# Varying a minibinder against ribosomal protein uS9

The binder covered a surface of helices, strands and loops on bacterial uS9, a protein of the small ribosomal subunit. Aromatic and aliphatic side chains formed a nonpolar patch there, bordered by charged residues and exposed backbone.

Target sequence: MEGYAATGRRKTATAQVRMKAGKGNMMVNKRTIDDYFPRKTYIKIIKEPLEKVDFLDRFDVEAKVKGGGLTGQAEAIRLGLSRILLKINPELKGILKKAGFLTRDPRMKERKKPGLTGARARHQIPKR

Starting binder, 64 residues: GHMSEEARRLVEEFRRKVEELRKKGKPTREEIADAFGEVLQKNKEETAIEEITRAQYKERKKLQ

Structure prediction before any mutation:
Amino acid sequence: MEGYAATGRRKTATAQVRMKAGKGNMMVNKRTIDDYFPRKTYIKIIKEPLEKVDFLDRFDVEAKVKGGGLTGQAEAIRLGLSRILLKINPELKGILKKAGFLTRDPRMKERKKPGLTGARARHQIPKR
Amino acid sequence: GHMSEEARRLVEEFRRKVEELRKKGKPTREEIADAFGEVLQKNKEETAIEEITRAQYKERKKLQ
């Protein structure tokens, strides 16, 4: 099997993540995750989705990350992994969303709705 | 395509392993995860992963 792939993003960090059945090996930018990340808290962030669905140690993960800081990179990998899990089993969406592993969506929850007109009542300055 | 014959056999093996656990009492989450891992290691086709994973999640949900 060649595995599953997805992209995750957090702040300015991006992660291209691949996962296949395996023994739990995890690589980031051609280094083990223990070598790439200096603190175990980053590694915990990355492993959380796999632990949540009982996939830990059952799959090998490879990630290529760019941009952002280490926290953003770890969270980008976590999002990419969570998206891979959804490709494998869409029924996982509830558990992953409730845990916050699918948190970022650029959807502004404010006024993206076209039907709301409350504030418009006065603002119609011809802005330009 | 539908599920391949190999995927069907692997899912059936997983279900049998879980049924054997149930005969001994209530299986733990870890026991179901171990059965999942054993069957997963035999998987040679990509589509079997999805079916085995789906079956594992269903058995896990029964614990809750």

From its second and third helices, the binder laid Phe36, Leu40, Ile49 and Thr53 across the target's Tyr4, Ala21, Phe55, Phe59 and Ile88. Binder Arg29 and Arg60 both formed salt bridges with target Asp54, and binder Asp34 paired with target Arg58.

All structures and outcomes were computed rather than measured, with each effect inferred by comparing predicted interfaces. A script chose the swaps, making each variant from the best design so far, called the parent sequence.

## 1. Y57F+R60L

In simulations of the complex, the Y57F+R60L variant was predicted to bind far less favorably than the parent sequence. In binder helix 3, Phe57 kept the tyrosine's contacts with target Glu91 and Leu92 and added Ile95. Leu60, however, lost the arginine's salt bridge to target Asp54 and its hydrogen bond to the Lys52 backbone. That loss probably outweighed a new bridge from binder Lys61 to target Glu91.

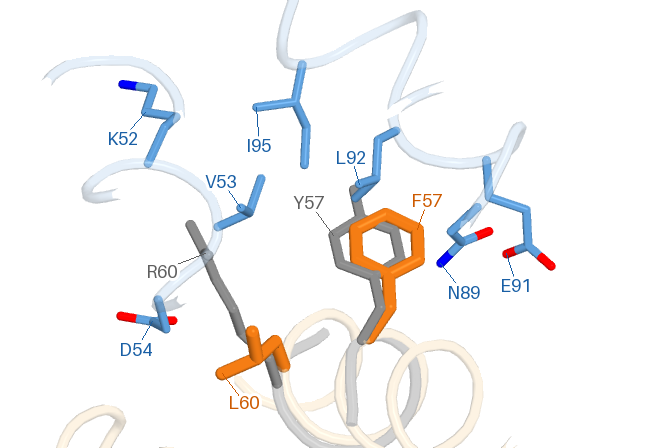
Y57F+R60L near target Lys52, Asp54, Glu91 and Ile95, with old side chains gray, new ones orange and target residues blue. The close-ups each come from a single predicted structure, whose polar contacts are dashed; the discussion ignores those that don't recur across predictions.

## 2. A33L+Q56D

For the binder carrying A33L+Q56D, predicted association was strongly disfavored relative to the parent sequence. Binder Ala33, in helix 2, had rested against target Asp54, which binder Gln56 only grazed. The variant could not be placed reliably. Leucine may have crowded the site, or the new aspartate may have repelled Asp54.

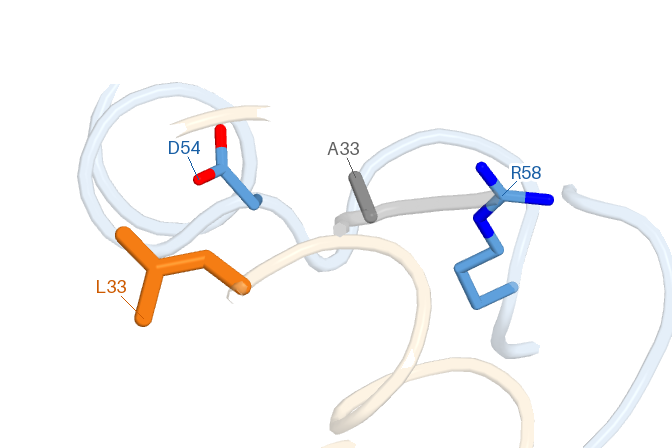
A33L overlaid on the parent's pose, beside target Asp54 and Arg58.

## 3. A33K+F36W

The computed verdict on A33K+F36W was greatly reduced binding, with no dependable pose. Binder Phe36, in helix 2, had nestled among target Phe55, Arg58 and Phe59, where tryptophan might not fit. Lysine at binder position 33 could also have brought a positive charge too near target Arg58.

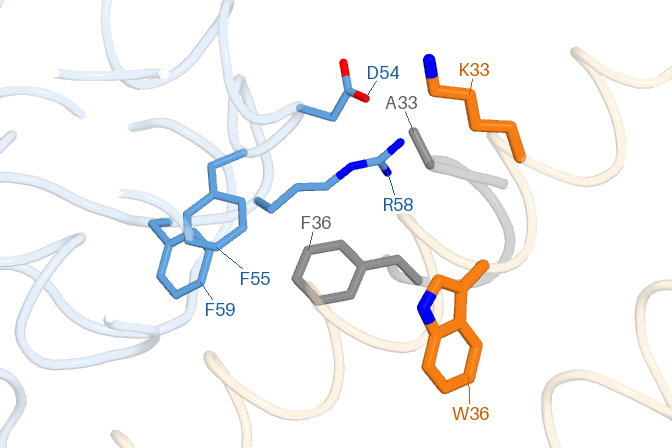
A33K+F36W superimposed on the parent's pose, with target Asp54, Phe55, Arg58 and Phe59.

## 4. I49V+E50Y

With I49V+E50Y, predicted binding deteriorated sharply relative to the parent sequence. In binder helix 3, Ile49 had touched target Tyr4 and Phe59, while Glu50 hydrogen-bonded to Tyr4 and lay against Ile88. No clear arrangement emerged. Valine offers less nonpolar surface and tyrosine replaces a carboxylate with a bulky ring, so either could have hurt.

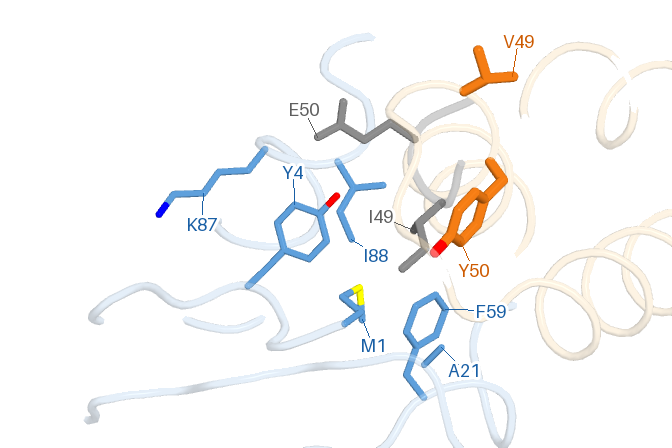
I49V+E50Y laid over the parent's pose, near target Tyr4, Phe59 and Ile88.

## 5. E46W+I49L

The modelled binding outlook for E46W+I49L was strongly negative. Early in binder helix 3, Glu46 had contacted only target Tyr4, whereas Trp46 also reached Glu2, Gly3 and Lys20. Binder Leu49 retained target Tyr4 and Phe59. Elsewhere, binder Arg29 lost its hydrogen bond to the target Lys52 backbone, though the contacts did not readily explain so large a decline.

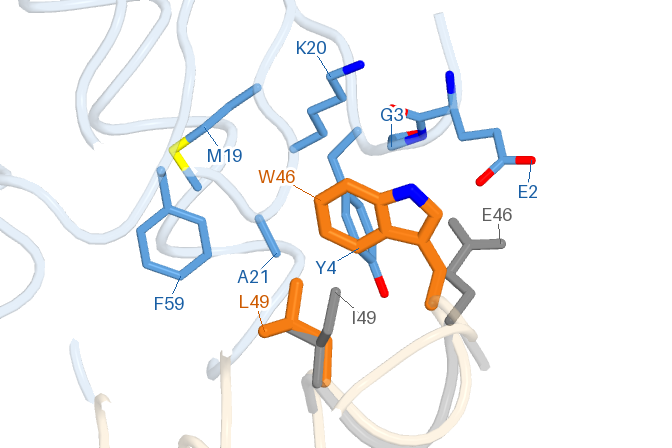
E46W+I49L with target Glu2, Gly3, Tyr4, Lys20 and Phe59.

## 6. A33T+K58R

In simulations, the A33T+K58R variant was predicted to bind less favorably than the parent sequence. Binder Thr33 gained a hydrogen bond to target Asp54 but lacked the backbone hydrogen bond that alanine had made to target Arg58. The binder's own position 58, previously without a lasting contact, formed a salt bridge to target Glu91. The branched threonine may have unsettled the close approach of helix 2.

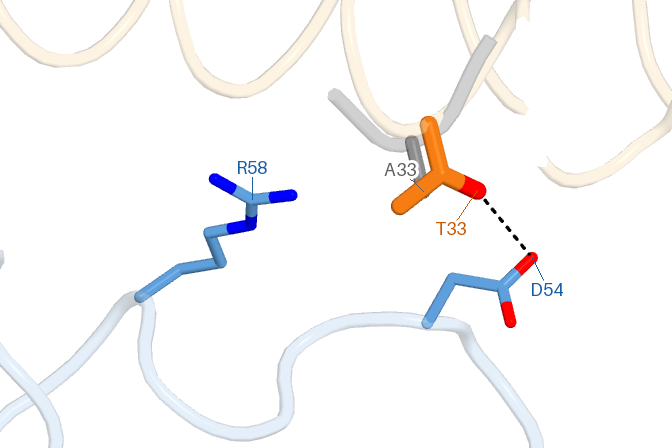
A33T beside target Asp54 and Arg58.

## 7. L40A+E50I

For the binder carrying L40A+E50I, computed association was heavily disfavored, and its placement was uncertain. Binder Leu40, in helix 2, had spanned target Ala21, Arg58 and Phe59, a reach that alanine lacks. Isoleucine at binder position 50 could not supply the side-chain hydrogen bond to target Tyr4. Both losses plausibly contributed.

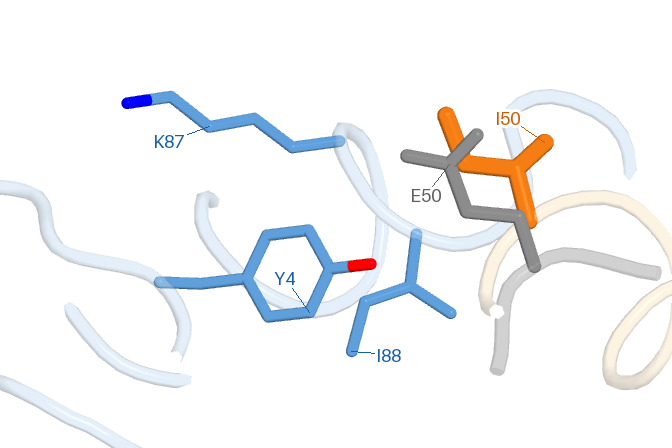
E50I near target Tyr4, Lys87 and Ile88.

## 8. R29K+E46V

The predicted verdict on R29K+E46V was much weaker binding, without a trustworthy pose. Binder Arg29, in helix 2, had bridged to target Asp54 while hydrogen-bonding to the backbone of Glu51 and Lys52. Lysine keeps the charge but lacks the broad guanidinium group that can serve several acceptors at once. The effect of binder Val46, replacing a contact with target Tyr4, could not be separated.

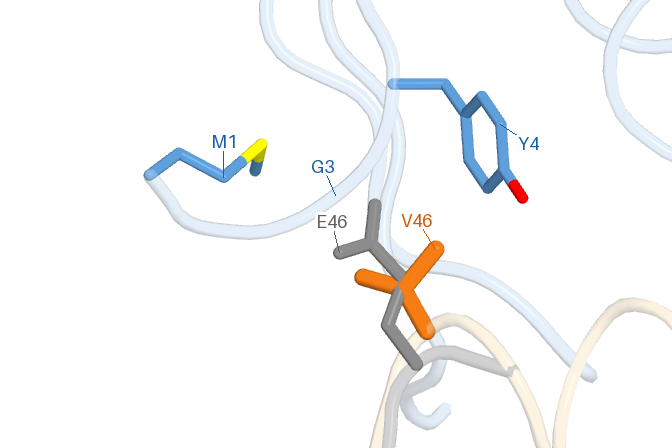
E46V near target Met1, Gly3 and Tyr4.

## 9. L40W+I49Y

Relative to the parent sequence, modelled binding deteriorated severely with L40W+I49Y. Binder Leu40 and Ile49 had converged on target Phe59 from neighboring helices. Large aromatic rings may have overfilled that shared space, although no reliable structure was available to show it.

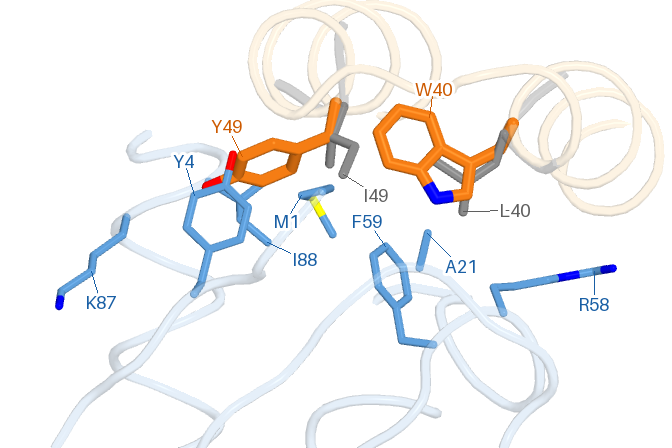
L40W+I49Y overlaid on the parent's pose, with target Tyr4, Ala21, Arg58 and Phe59.

## 10. R29A+R54E

The predicted binding outlook for R29A+R54E was very poor, and the binder found no definite position. Alanine removed the group through which binder Arg29 had held target Glu51, Lys52 and Asp54. Binder Arg54, in helix 3, had only brushed target Ile88, Asn89 and Glu91, but a glutamate there might have repelled Glu91.

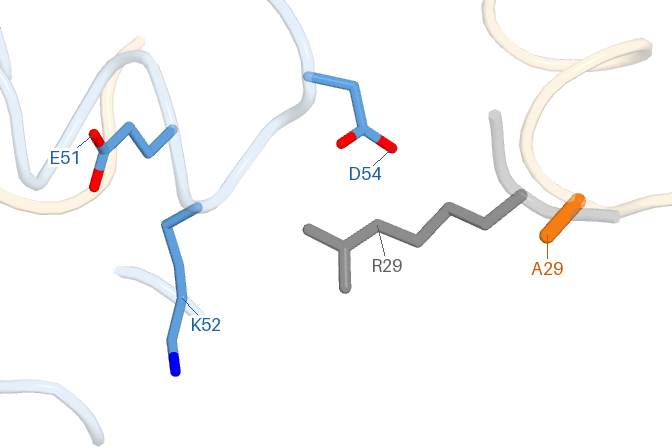
R29A superimposed on the parent's pose, beside target Glu51, Lys52 and Asp54.

## 11. F36L+E50N

In the simulated complex, F36L+E50N was expected to bind far less favorably than the parent sequence, and the new contacts were unresolved. Binder Leu36 would offer target Phe55 and Phe59 no aromatic face, while binder Asn50 might fall short of target Tyr4. The starting design remained the parent sequence.

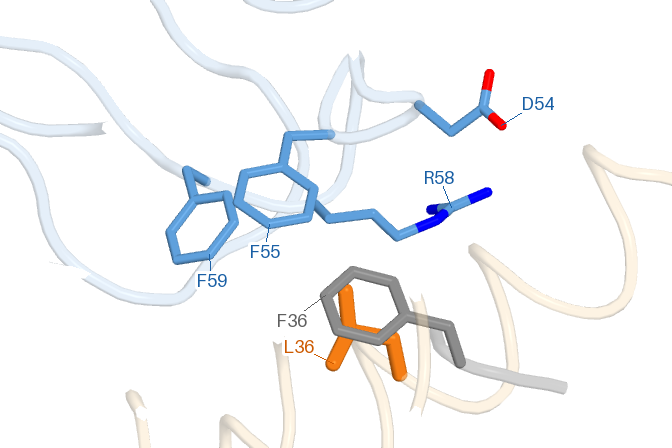
F36L among target Asp54, Phe55, Arg58 and Phe59.

## 12. T53S+K58R

For the binder carrying T53S+K58R, predicted association was favored over the parent sequence. In binder helix 3, Ser53 kept the threonine's contact with target Phe55 but let go of Ile88. Binder Arg58 made a salt bridge to target Glu91 that lysine had not, and binder Arg54 settled against target Asn89.

The same bridge had appeared in variant 6, so it did not guarantee a gain. The smaller serine may have let the helix seat better, but neither swap was tested alone. Both were carried forward.

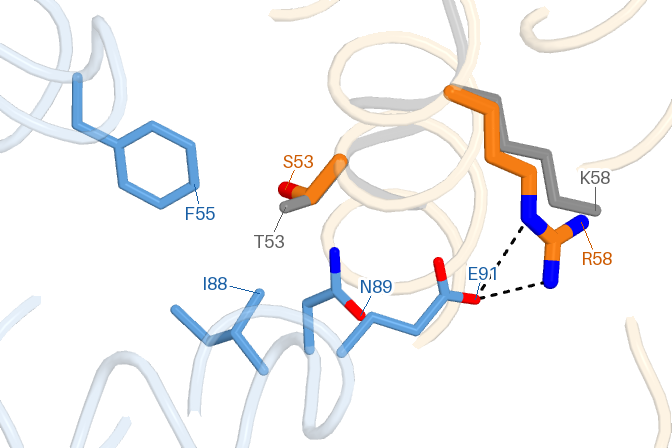
T53S+K58R with target Phe55, Ile88, Asn89 and Glu91.

## 13. E50T+R58K

The computed verdict on E50T+R58K was sharply reduced binding, with no credible pose. The swaps replaced binder Glu50, bonded to target Tyr4, and binder Arg58, paired with target Glu91. Because the starting design had docked with lysine at position 58, the short threonine was the likelier cause.

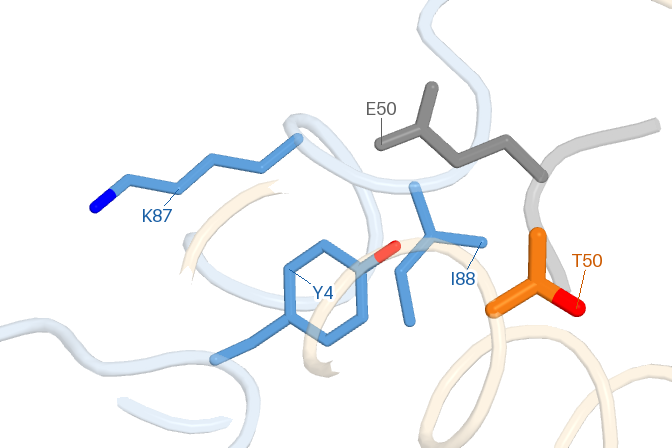
E50T laid over the parent's pose, near target Tyr4, Lys87 and Ile88.

## 14. R29D+G37A

With R29D+G37A, predicted binding fell far below that of the parent sequence, and the geometry was uncertain. Binder Asp29 put a negative charge where arginine had paired with target Asp54, probably turning attraction into repulsion. Binder Gly37, in helix 2, had just skimmed target Arg58, and the cost of adding a methyl group there was unknown.

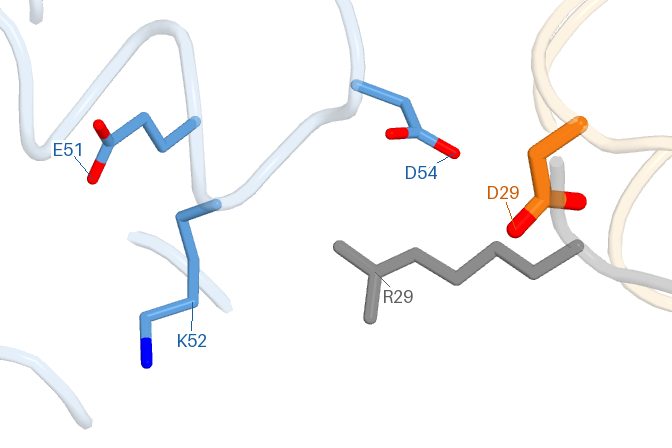
R29D beside target Glu51, Lys52 and Asp54.

## 15. L40I+I49L

The modelled binding outlook for L40I+I49L was negative. Binder Leu40 had lain against target Ala21 and Phe59, whereas Ile40 merely grazed target Arg58. Binder Leu49 preserved contacts with target Tyr4, Phe59 and Ile88. This suggested that branching mattered at position 40, although I49L had also been part of unfavorable variant 5.

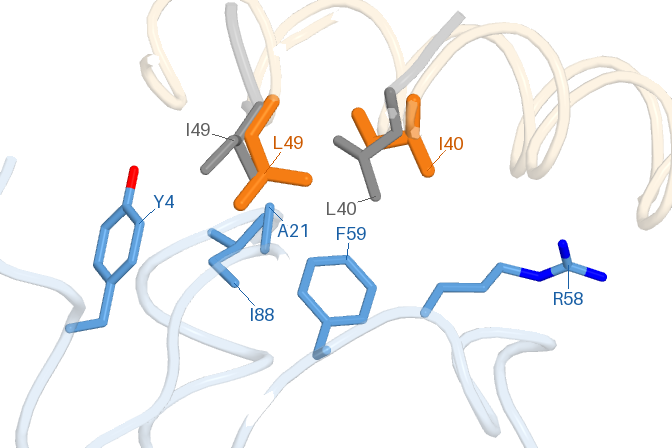
L40I+I49L with target Tyr4, Ala21, Arg58, Phe59 and Ile88.

## 16. A48V+Y57F

In simulations, the A48V+Y57F variant was predicted to bind more favorably than the parent sequence. Binder Phe57 kept target Glu91 and Leu92 and also reached Ile95, suggesting that a ring without a hydroxyl suited this largely nonpolar spot. Binder position 48, in helix 3, made no persistent target contact before or after. Elsewhere, binder Lys44 met target Ala21 and binder Glu46 regained target Tyr4.

Both swaps were kept. The result also pointed to R60L as the probable liability in variant 1.

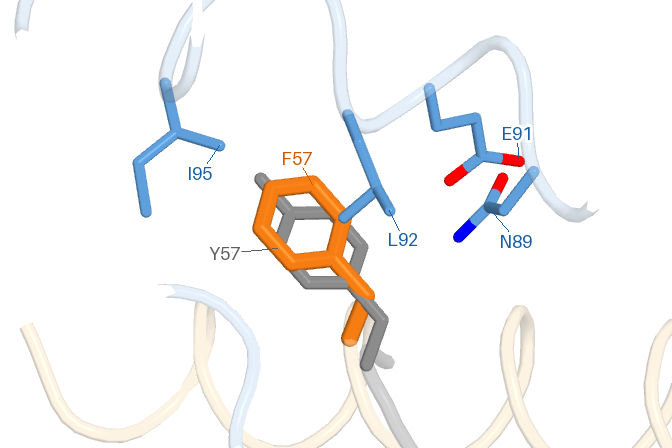
Y57F near target Asn89, Glu91, Leu92 and Ile95.

## 17. E46P+I52L

For the binder carrying E46P+I52L, computed association was favored over the parent sequence. Where binder Glu46 had leaned on target Tyr4, Pro46 made a backbone hydrogen bond to it. Proline is often tolerated at the start of a helix, and its rigidity may have helped orient the backbone. Binder position 52, also in helix 3, had no stable target contact with either side chain, so any contribution was presumably indirect. Both swaps entered the parent sequence.

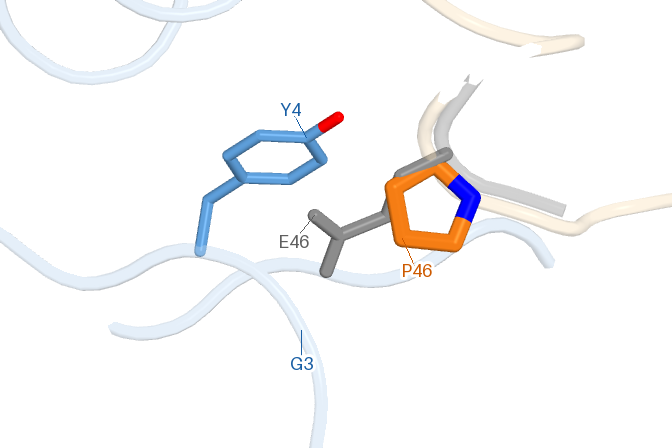
E46P beside target Gly3 and Tyr4.

## 18. E31Q+K44E

The predicted verdict on E31Q+K44E was essentially unchanged binding. Binder position 31, in helix 2, did not engage the target steadily in either form. In the binder's loop, Glu44 touched target Ala21 as lysine had, suggesting that this contact depended little on charge. Neither swap was retained.

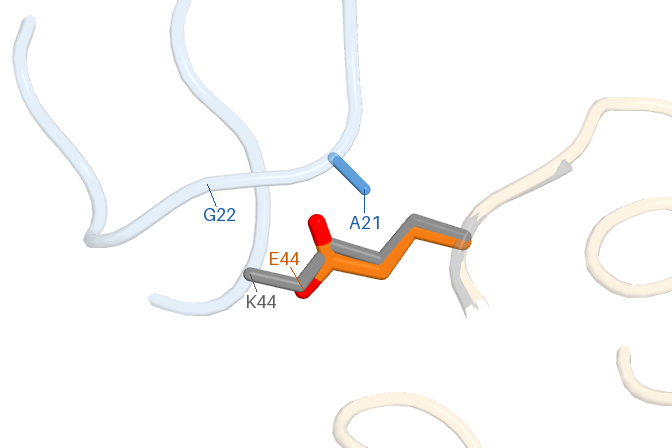
K44E near target Ala21 and Gly22.

## 19. R29H+L40E

With R29H+L40E, modelled binding deteriorated greatly relative to the parent sequence, leaving no reliable pose. Histidine, shorter and mostly neutral, was unlikely to reproduce the bonds from binder Arg29 to target Glu51, Lys52 and Asp54. Binder Glu40 would also have set a charge against target Phe59, where leucine had been.

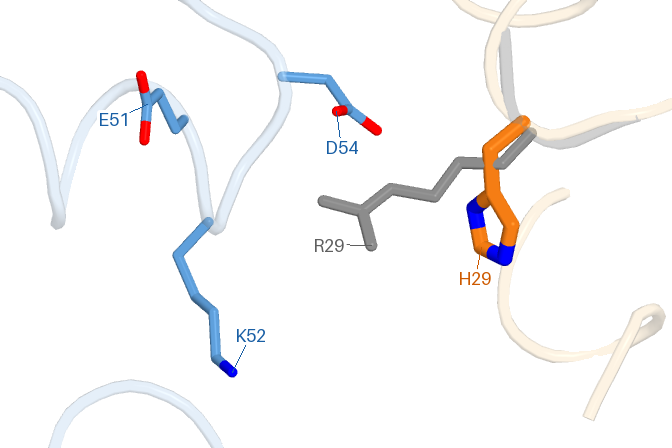
R29H overlaid on the parent's pose, beside target Glu51, Lys52 and Asp54.

## The final design and what the target favored

The best design was variant 17, carrying E46P+A48V+I52L+T53S+Y57F+K58R. It was predicted to bind far better than the start, with a confidently modelled interface.

Final sequence: GHMSEEARRLVEEFRRKVEELRKKGKPTREEIADAFGEVLQKNKEPTVIEELSRAQFRERKKLQ

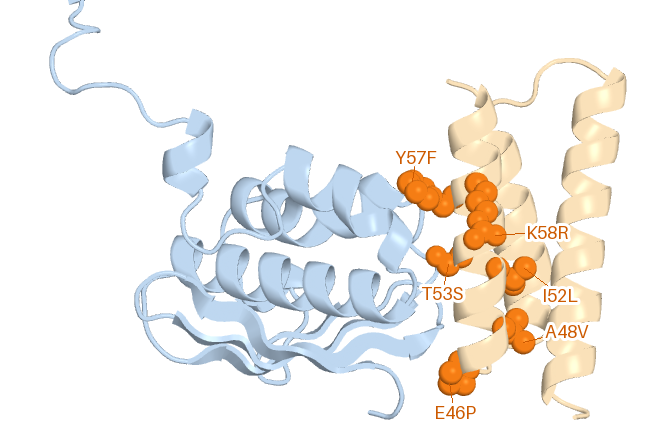
The whole final complex, with the target pale blue, the binder pale orange and side chains that differ from the start as orange spheres.

The predictions favored arginines at binder positions 29 and 60, each pairing with target Asp54 while bonding to nearby backbone. They also favored a small Ala33, Phe36 against target Phe55 and Phe59, aliphatic Leu40 and Ile49 around Phe59, and Glu50 hydrogen-bonded to target Tyr4. Binder Asp34 kept its bridge to target Arg58 but was never varied.

The predicted gains all came from binder helix 3: proline at 46 by target Tyr4, serine at 53 on Phe55, phenylalanine at 57 against Leu92 and Ile95, and arginine at 58 opposite Glu91. Binder Val48 and Leu52 accompanied them without steady target contacts. Since swaps came in pairs, each single-position preference remained an inference.

The predictions argued against replacing binder Arg29, Arg60 or Glu50, enlarging Ala33, altering the size or branching of Phe36, Leu40 and Ile49, or placing acidic side chains near target Asp54 or on the nonpolar patch.